The surface that this binder covers on the DUF2794 domain-containing protein of Rhodobacter capsulatus is built around the exposed edge of a β-strand. On one side of that edge lies a helix bearing nonpolar side chains, and on the other lie further strands and a loop. The binder is a 77-residue miniprotein.

Target sequence: MTLQPPTPFPGPAPAPAQVTFDRRELGAILAVYGRMVAMAEARDYALSFGREAAVFAILRRTMESPLYRLEKRPALRNRQGIYALIGAEGQVLKRGHELAPLLRVIERKLIRAVE

Starting binder sequence: PPPEEEEELEAFVQEIIDEAEDELEERREEADEDPRPRIIIFIEGPNGRIYAYTRRGKKLVPVSSPADAFRVIVREQ

Modelled complex:
């Protein structure tokens, strides 16, 4: 397999050219996503490593608009926070400095959807 | 850019996929469904171009229309 962009992607030491989720962030997101898959509310996912933002998109089906996008933008650290949760219609559902409150929004909607 | 950097990126992406699959496999063993989600990875290169890859078996392969996939999945405009 070949990744076409020859970008300097860091090992542990240098700052990355792209924004990424760390292991703690990814584990938390995947736990919620996995619960959605187990409840048949999601099937697929996408990850985006951009120069200004990382995105985890939760999909019902590939090539359709996502149910949710979780966005990490470090440049907003001193503003409304580096994390944003974006809904299926592109609306910002919640923004903040910590990931867990955004994931709780997804979890609350998940409970309502299956009840 | 040096080949070592490409190998590091590929290894990083593979680690993410492996962790995701481990997490999901524990939940899927009870569901009796296809155990593997479709995964698309987008990477923005230094020139601003978007590259996209999907999983096929144990390999990541390029997606045929990266910019279109990116607009639909990552940015809704």

All structures and outcomes described here come from computational prediction, and none from measurement.

In the starting design, binder residues Arg38 to Glu44 pair with target Tyr45, Leu47 and Phe49 through backbone hydrogen bonds. The binder's long first helix lays Phe12, Ile16, Ala20 and Leu24 across a patch that includes target Leu26, Leu30, Tyr33 and Phe49, while its Glu15 forms a salt bridge with target Arg23. Its second helix meets target Met63, Glu64 and Arg69. This design is the first incumbent, the best so far, from which variants are made and against which they are judged.

Should the binder carry p.Leu9Tyr + p.Tyr53Gly, its predicted affinity will fall sharply. Neither original residue has a steady partner on the target, yet the variant cannot be placed reliably. Lost contacts do not explain this, although glycine may destabilize the binder's second strand.

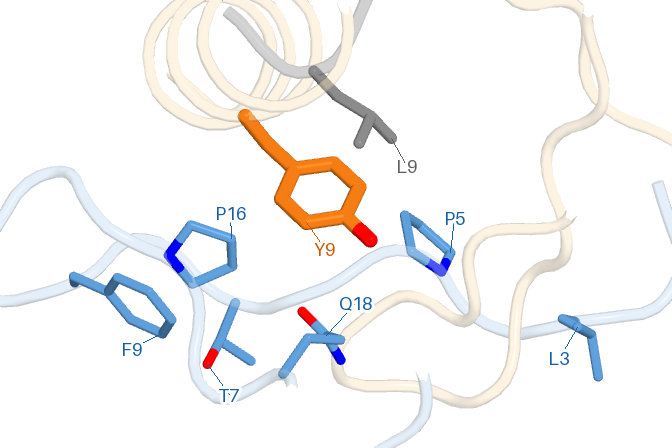
The p.Leu9Tyr site, with the old side chain gray, the new one orange and target residues, including Phe9, Pro16 and Gln18, blue. Here and below, any dashes link polar atoms that lie close in one sampled model; the text counts only contacts that most of the models share.

When introduced into this binder, p.Ile39Leu + p.Glu44Lys severely impairs modelled binding. Binder Ile39 ordinarily rests on target Tyr45, and binder Glu44 lies against target Gly50 and Arg51, hydrogen-bonding to the latter's backbone. The variant has no dependable binding arrangement. Lysine beside arginine suggests charge repulsion, but the leucine may contribute too.

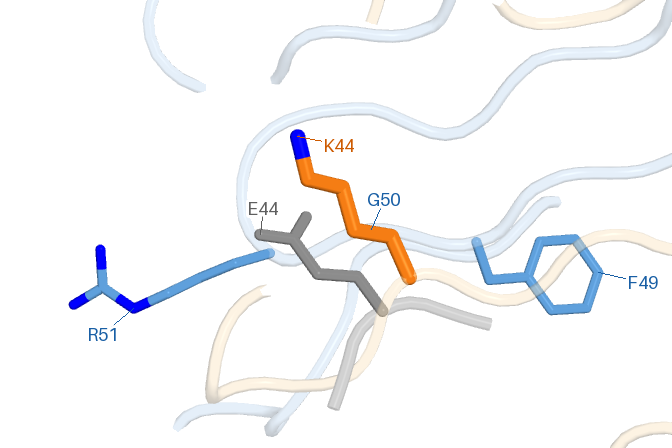
The p.Glu44Lys site with target Phe49, Gly50 and Arg51.

There is reason to expect that p.Glu6Asp + p.Phe12Asn makes binding neither stronger nor weaker. Binder position 6 has no steady contact in either form. Asparagine gives up the ring's contacts with target Phe9, Thr20 and Phe49, but binder Leu9 now reaches target Gln18 and binder Val13 reaches target Phe49, which may compensate. The incumbent stays.

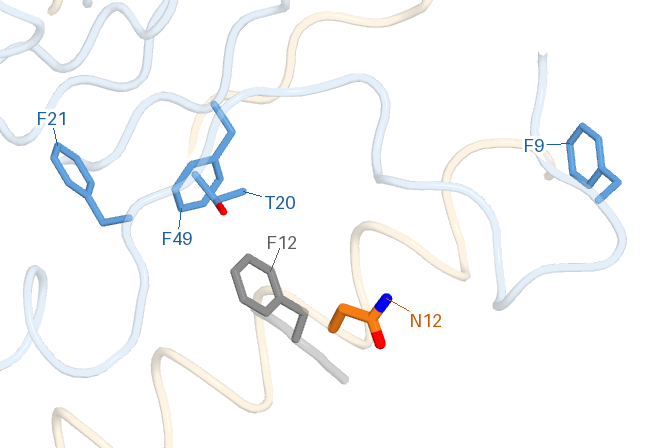
The p.Phe12Asn site with target Phe9, Thr20, Phe21 and Phe49.

The p.Ala20Ser + p.Ile43Val variant's predicted grip is about as tight as before, and it is not adopted. Serine trades alanine's packing against target Leu30 and Tyr45 for a hydrogen bond to that tyrosine, while valine keeps isoleucine's contact with target Gln18. The binder's first helix gains a contact with target Gly27 and loses others with Leu26 and Gly34, apparently an even exchange.

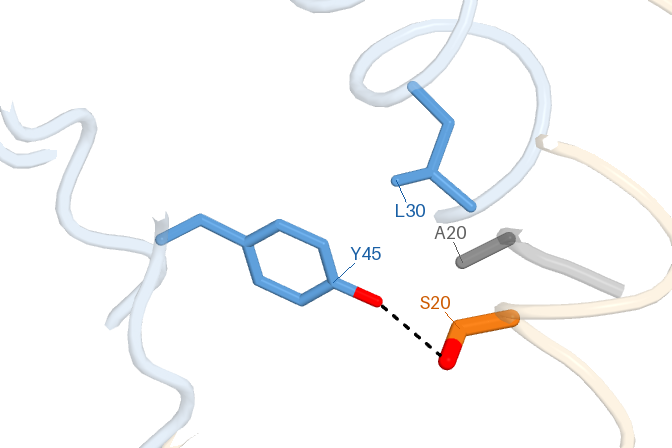
The p.Ala20Ser site with target Leu30 and Tyr45.

As a variant of the incumbent, p.Glu23Val + p.Tyr51Leu is computed to be about equally effective. The binder shifts, but valine leans on target Leu30 as glutamate does, suggesting that this contact needs no negative charge. Binder position 51 has no lasting contact before or after. Neither replacement is kept.

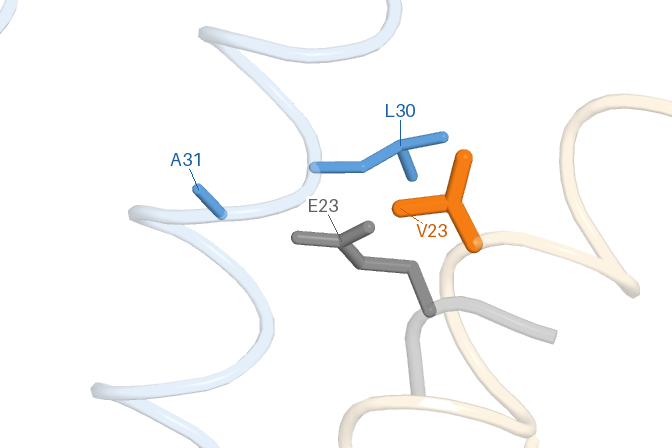
The p.Glu23Val site with target Leu30 and Ala31.

Should the binder carry p.Glu5Arg + p.Leu60Met, its affinity is expected to drop steeply. Binder Glu5, in the opening loop, and Leu60, in the third strand, make no consistent contact with the target in the incumbent. The variant's placement nevertheless becomes uncertain, for reasons the contacts do not reveal.

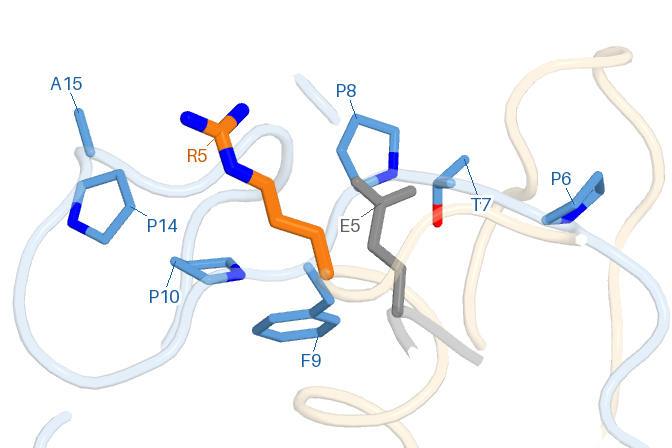
The p.Glu5Arg site, laid onto the incumbent's pose, with target residues including Pro8, Phe9 and Pro10.

When introduced together, p.Ile40Gly + p.Glu44Lys greatly impairs predicted binding. Both original residues belong to the pairing strand: binder Ile40 bonds to the backbone of target Tyr45 and Leu47, and binder Glu44 to that of target Phe49. No trustworthy complex emerges for the variant. Glycine may make the strand too flexible, and lysine may again be repelled by target Arg51.

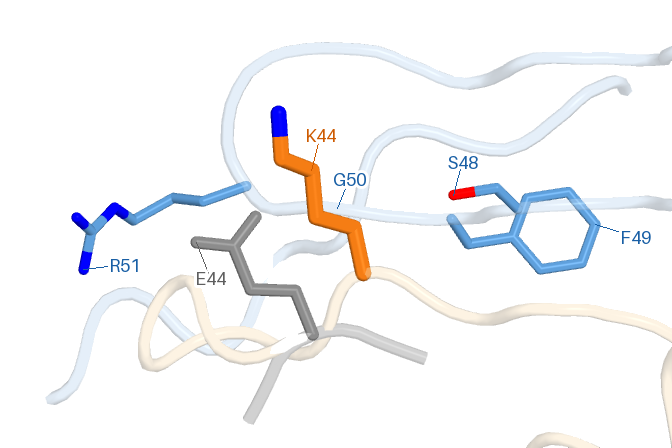
The p.Glu44Lys site with target Ser48, Phe49, Gly50 and Arg51.

There is reason to expect that p.Pro37Asp + p.Lys59Tyr makes binding much weaker. Binder Pro37 only grazes target Tyr33, Arg43, Asp44 and Tyr45, and binder Lys59 has no regular partner. The variant's position is unresolved. Possibly the loop leading into the pairing strand needs proline's rigidity, or aspartate is unwelcome near target Asp44.

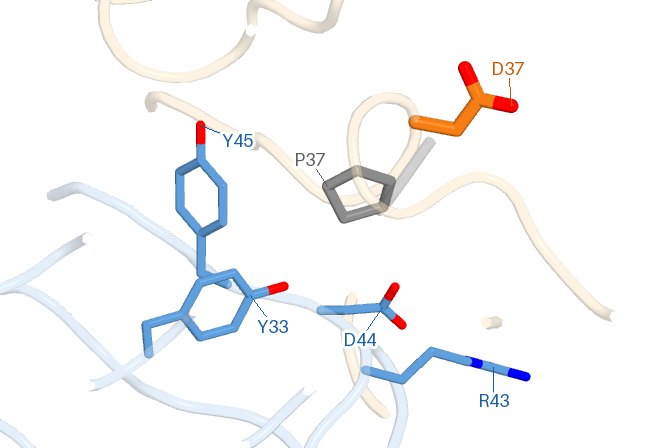
The p.Pro37Asp site, laid onto the incumbent's pose, with target Tyr33, Arg43, Asp44 and Tyr45.

The p.Lys59Val + p.Val72Met variant's modelled grip is far looser than before. Binder Val72 sits against target Met63 and Glu64 in the incumbent, whereas the variant has no well-defined fit. Flexible methionine may suit this loop poorly, but the loss of binder Lys59, shared with the previous variant, could matter despite its lack of steady contacts.

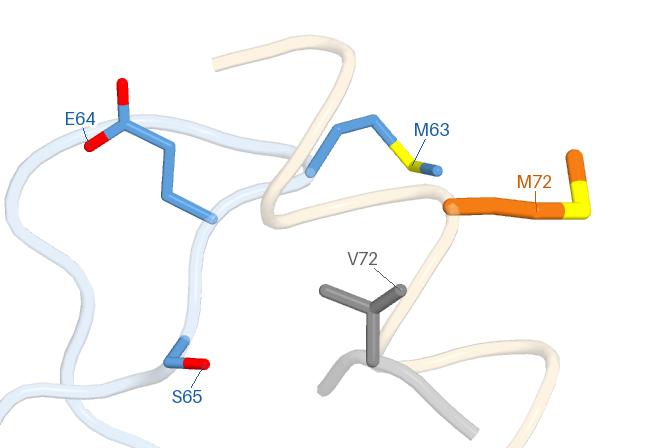
The p.Val72Met site, laid onto the incumbent's pose, with target Met63, Glu64 and Ser65.

As a variant of the incumbent, p.Glu8Trp + p.Phe42Met is predicted to be a weaker binder. Binder position 8 remains unengaged, and methionine preserves both the backbone bonds to target Leu47 and Phe49 and the contact with Ser48. The binder shifts, however: its Phe12 leaves target Phe49 and its Val74 leaves target Ser48, though its Ile73 gains target Ala46. The lost ring may help set the binder's orientation.

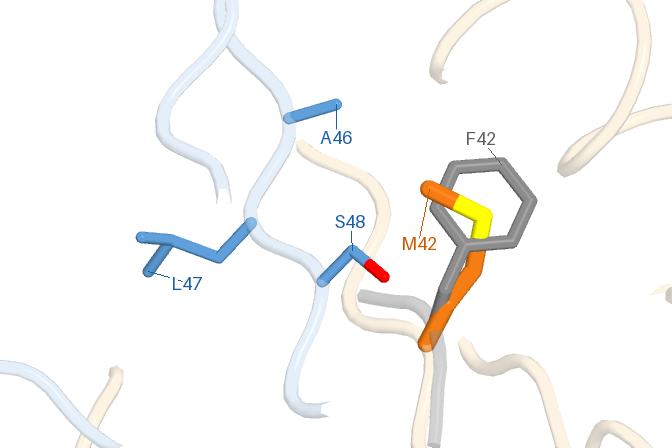
The p.Phe42Met site with target Ala46, Leu47 and Ser48.

Should the binder carry p.Glu44Met + p.Glu76Lys, its computed affinity will fall a long way. Binder Glu44 adjoins target Arg51, and binder Glu76 brushes target Arg69 and Gly90. With both acids gone, the complex cannot be modelled with confidence. Since methionine is neutral, loss of glutamate is a better common explanation for the position 44 variants than repulsion alone, although none isolates it.

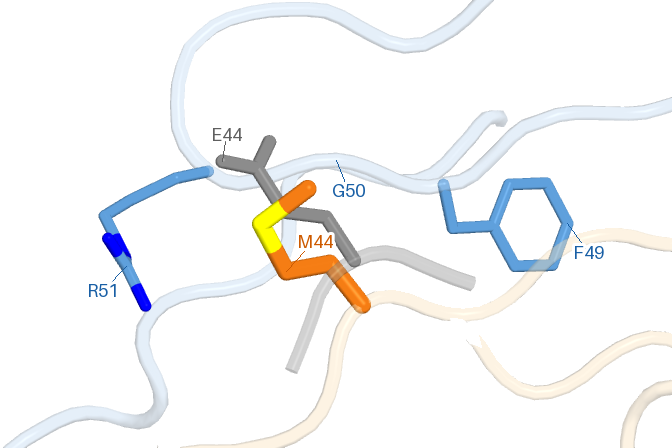
The p.Glu44Met site with target Phe49, Gly50 and Arg51.

When introduced into this binder, p.Arg28Phe + p.Ile39Val improves predicted binding. Binder Arg28 has no steady contact, but phenylalanine reaches target Val37, extending the nonpolar contact between the helices. Valine retains isoleucine's place against target Tyr45, along with the β-branching that favors a strand. Either could supply the gain, and both are carried forward in the new incumbent.

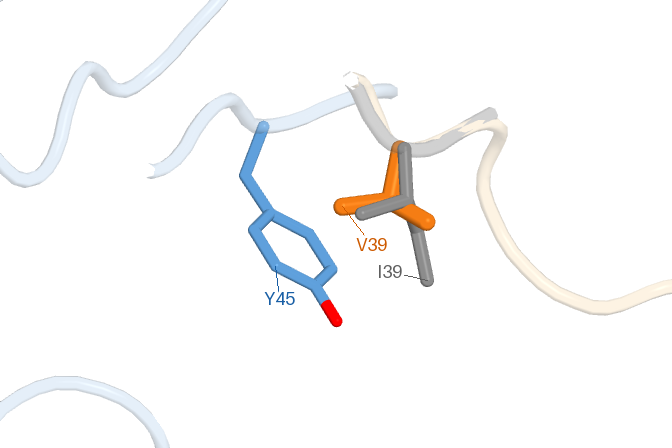
The p.Ile39Val site with target Tyr45.

There is reason to expect that p.Val72Leu + p.Val74Thr makes binding weaker. Leucine loses valine's contact with target Glu64 and only skims Met63. Binder Val74 normally nestles against target Ser48 and Val55, with a backbone hydrogen bond to Arg69, but threonine meets target Pro66 instead. The binder moves, and its Ile40 unpairs from target Tyr45. Threonine resembles valine in shape, so its polarity is a plausible cause.

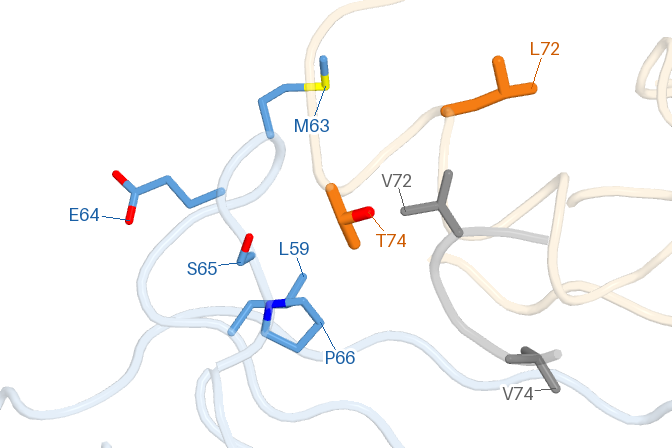
The p.Val72Leu + p.Val74Thr sites, with the old binder laid onto the new pose, beside target Leu59 and Met63 to Pro66.

The p.Glu19Arg + p.Val72Phe variant's predicted grip is tighter than before. Phenylalanine covers target Met63 as well as Glu64, where the incumbent's valine reaches only the latter. Arginine turns a salt bridge with target Arg23 into a close approach of like charges, yet the first helix gains contacts with target Leu26, Tyr45 and Leu47. Binder Ile41 and Ala69 lose target Phe49 and Met63, respectively. The broad ring is the more obvious benefit, though its share is uncertain. This variant becomes the incumbent, with both replacements.

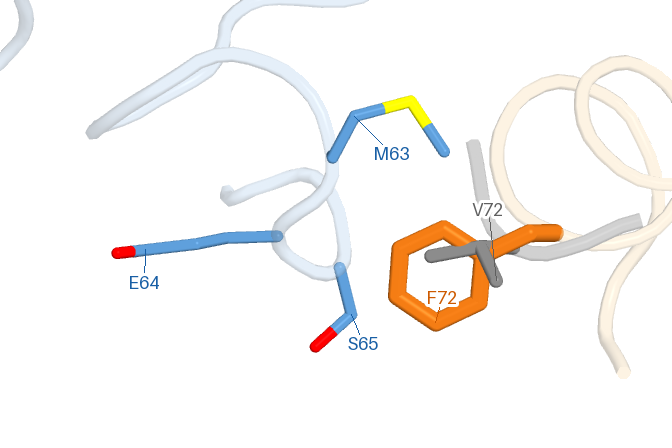
The p.Val72Phe site with target Met63, Glu64 and Ser65.

As a variant of that incumbent, p.Arg38Lys + p.Val74Thr is modelled as a much weaker binder. Lysine keeps arginine's contacts with target Asp44 and Tyr45, whereas threonine loses valine's hold on target Ser48, Val55 and Arg69. Once more the binder shifts, its Phe70 moving onto target Ala46 and Leu47 and its Ile40 unpairing from target Tyr45. The recurrence points toward threonine without proving it responsible.

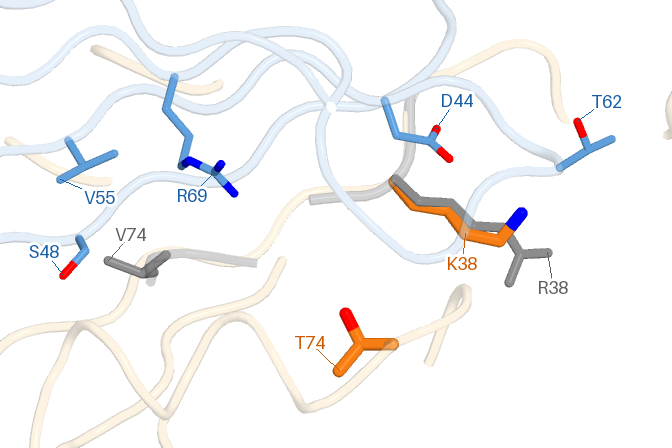
The p.Arg38Lys + p.Val74Thr sites with target Asp44, Ser48, Val55, Thr62 and Arg69.

Should the binder carry p.Glu23Lys + p.Leu60His, its predicted affinity will fall markedly. Binder position 23 moves from target Leu30 to Ala31. Binder Leu60 touches target Phe9 in this incumbent, and the more polar histidine does not. The displaced binder gains some strand packing but loses helix contacts with target Leu47 and Phe49, and its Ile40 again parts from target Tyr45. Either replacement could start this rearrangement.

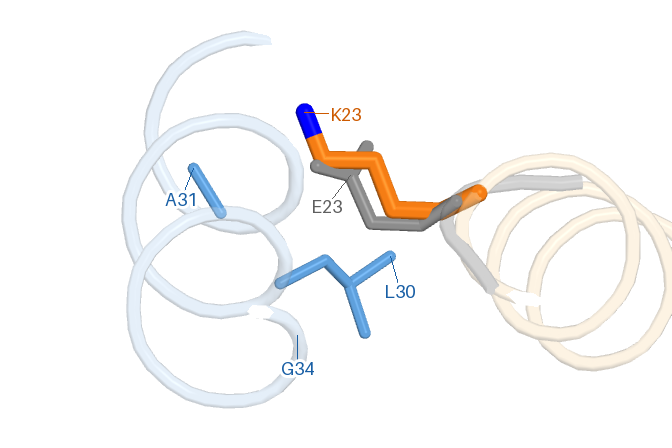
The p.Glu23Lys site with target Leu30, Ala31 and Gly34.

When introduced into the incumbent, p.Phe42Val + p.Gly45Leu impairs computed binding. Valine keeps the pairing with target Leu47 and Phe49 and the contact with Ser48, while leucine, like glycine, scarcely meets target Gln18 and Arg51. Despite gains elsewhere, the first helix loses contacts with target Leu26, Gly34 and Phe49. As with methionine at binder position 42, any cost of removing the ring appears indirect.

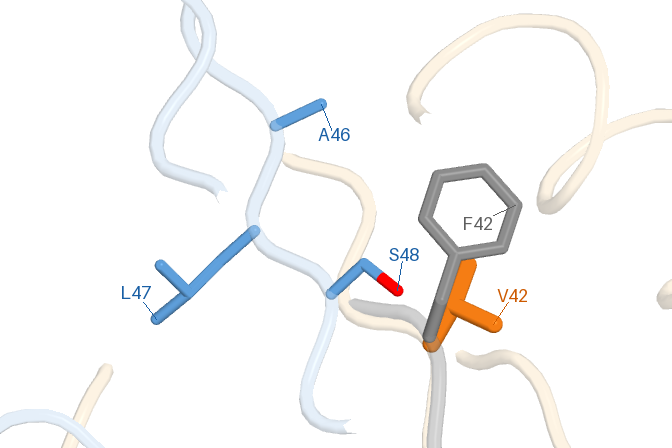
The p.Phe42Val site with target Ala46, Leu47 and Ser48.

There is reason to expect that p.Val39His + p.Arg75Asp makes binding far weaker. Histidine stays against target Tyr45 and adds a hydrogen bond to it, while binder position 75 exchanges a glancing contact with target Arg69 for one with Met63. The binder shifts, and its first helix sheds contacts with target Leu26, Val37 and Phe49. The new hydrogen bond seemingly cannot repay that lost packing.

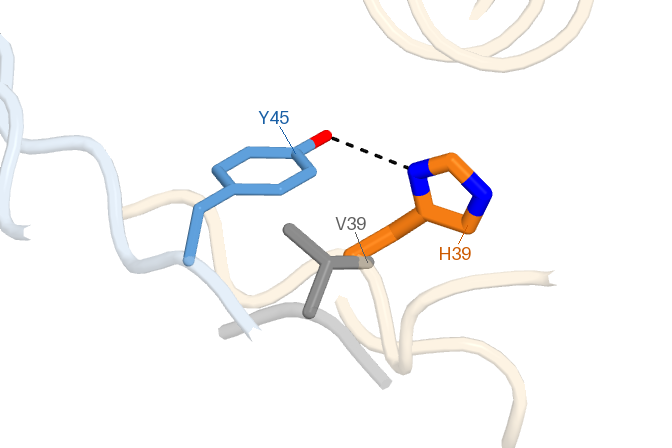
The p.Val39His site with target Tyr45.

The p.Glu6His + p.Tyr53Trp variant's expected grip is much looser than before. Binder position 6 has no steady partner either way. In the incumbent, binder Tyr53 lies against target Phe9 and Pro10 and hydrogen-bonds to the backbone of Pro8. Tryptophan, bulkier and without the hydroxyl, keeps none of this, and the shifted binder also loses helix contacts with target Leu26, Leu47 and Phe49. Loss of the tyrosine is the likelier cause.

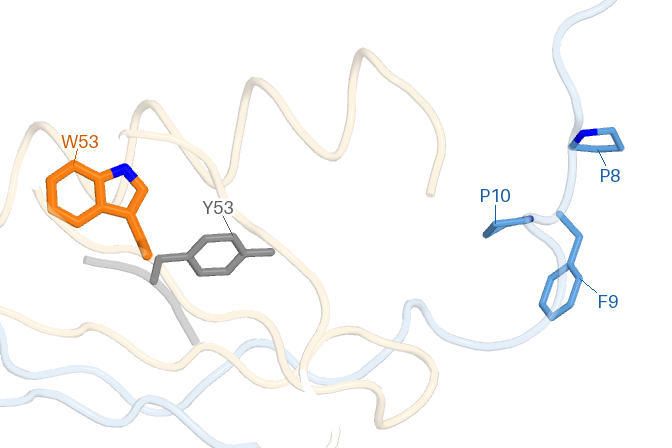
The p.Tyr53Trp site with target Pro8, Phe9 and Pro10.

The best design overall carries p.Glu19Arg + p.Arg28Phe + p.Ile39Val + p.Val72Phe. It is predicted to bind far better than the starting design, and its interface is modelled with confidence.

Final binder sequence: PPPEEEEELEAFVQEIIDRAEDELEERFEEADEDPRPRVIIFIEGPNGRIYAYTRRGKKLVPVSSPADAFRFIVREQ

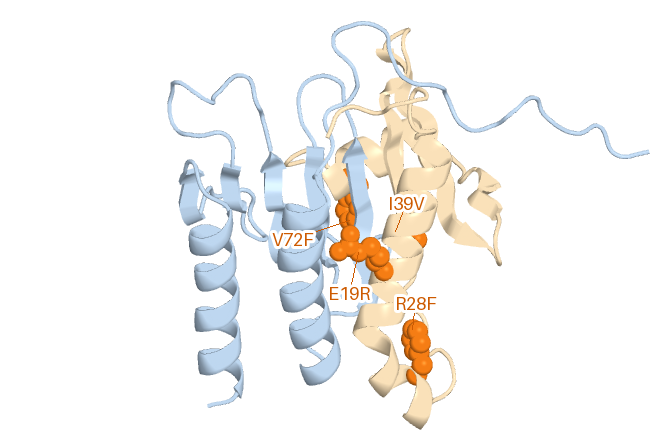
The whole final complex, with the target pale blue, the binder pale orange and the side chains that differ from the start as orange spheres.

The predictions favor a binder whose residues 38 to 44 pair with the target's strand edge from Tyr45 to Phe49. Along that binder strand they prefer a compact, β-branched side chain at 39, isoleucine at 40, phenylalanine at 42 and glutamate at 44, beside target Arg51. On one flank, nonpolar binder residues at 13, 16, 20 and 24 cover the target's helix and strand, with some tolerance for serine at 20 and asparagine at neighboring 12. Binder Tyr53 and Leu60 hold the target's loop around Phe9. On the other flank, the preference is for an aromatic ring at binder position 72, against target Met63 and Glu64, and valine at 74, against target Ser48 and Val55.

Because the replacements come in pairs, these preferences remain inferences. Binder Arg19 faces a like charge, and binder Phe28 has no steady contact in the final complex, so neither is an established requirement. The predictions discourage glycine in place of the binder's strand residues, removal of its Glu44 or Tyr53, threonine at its position 74, and new polar contacts gained at the expense of nonpolar packing or strand pairing.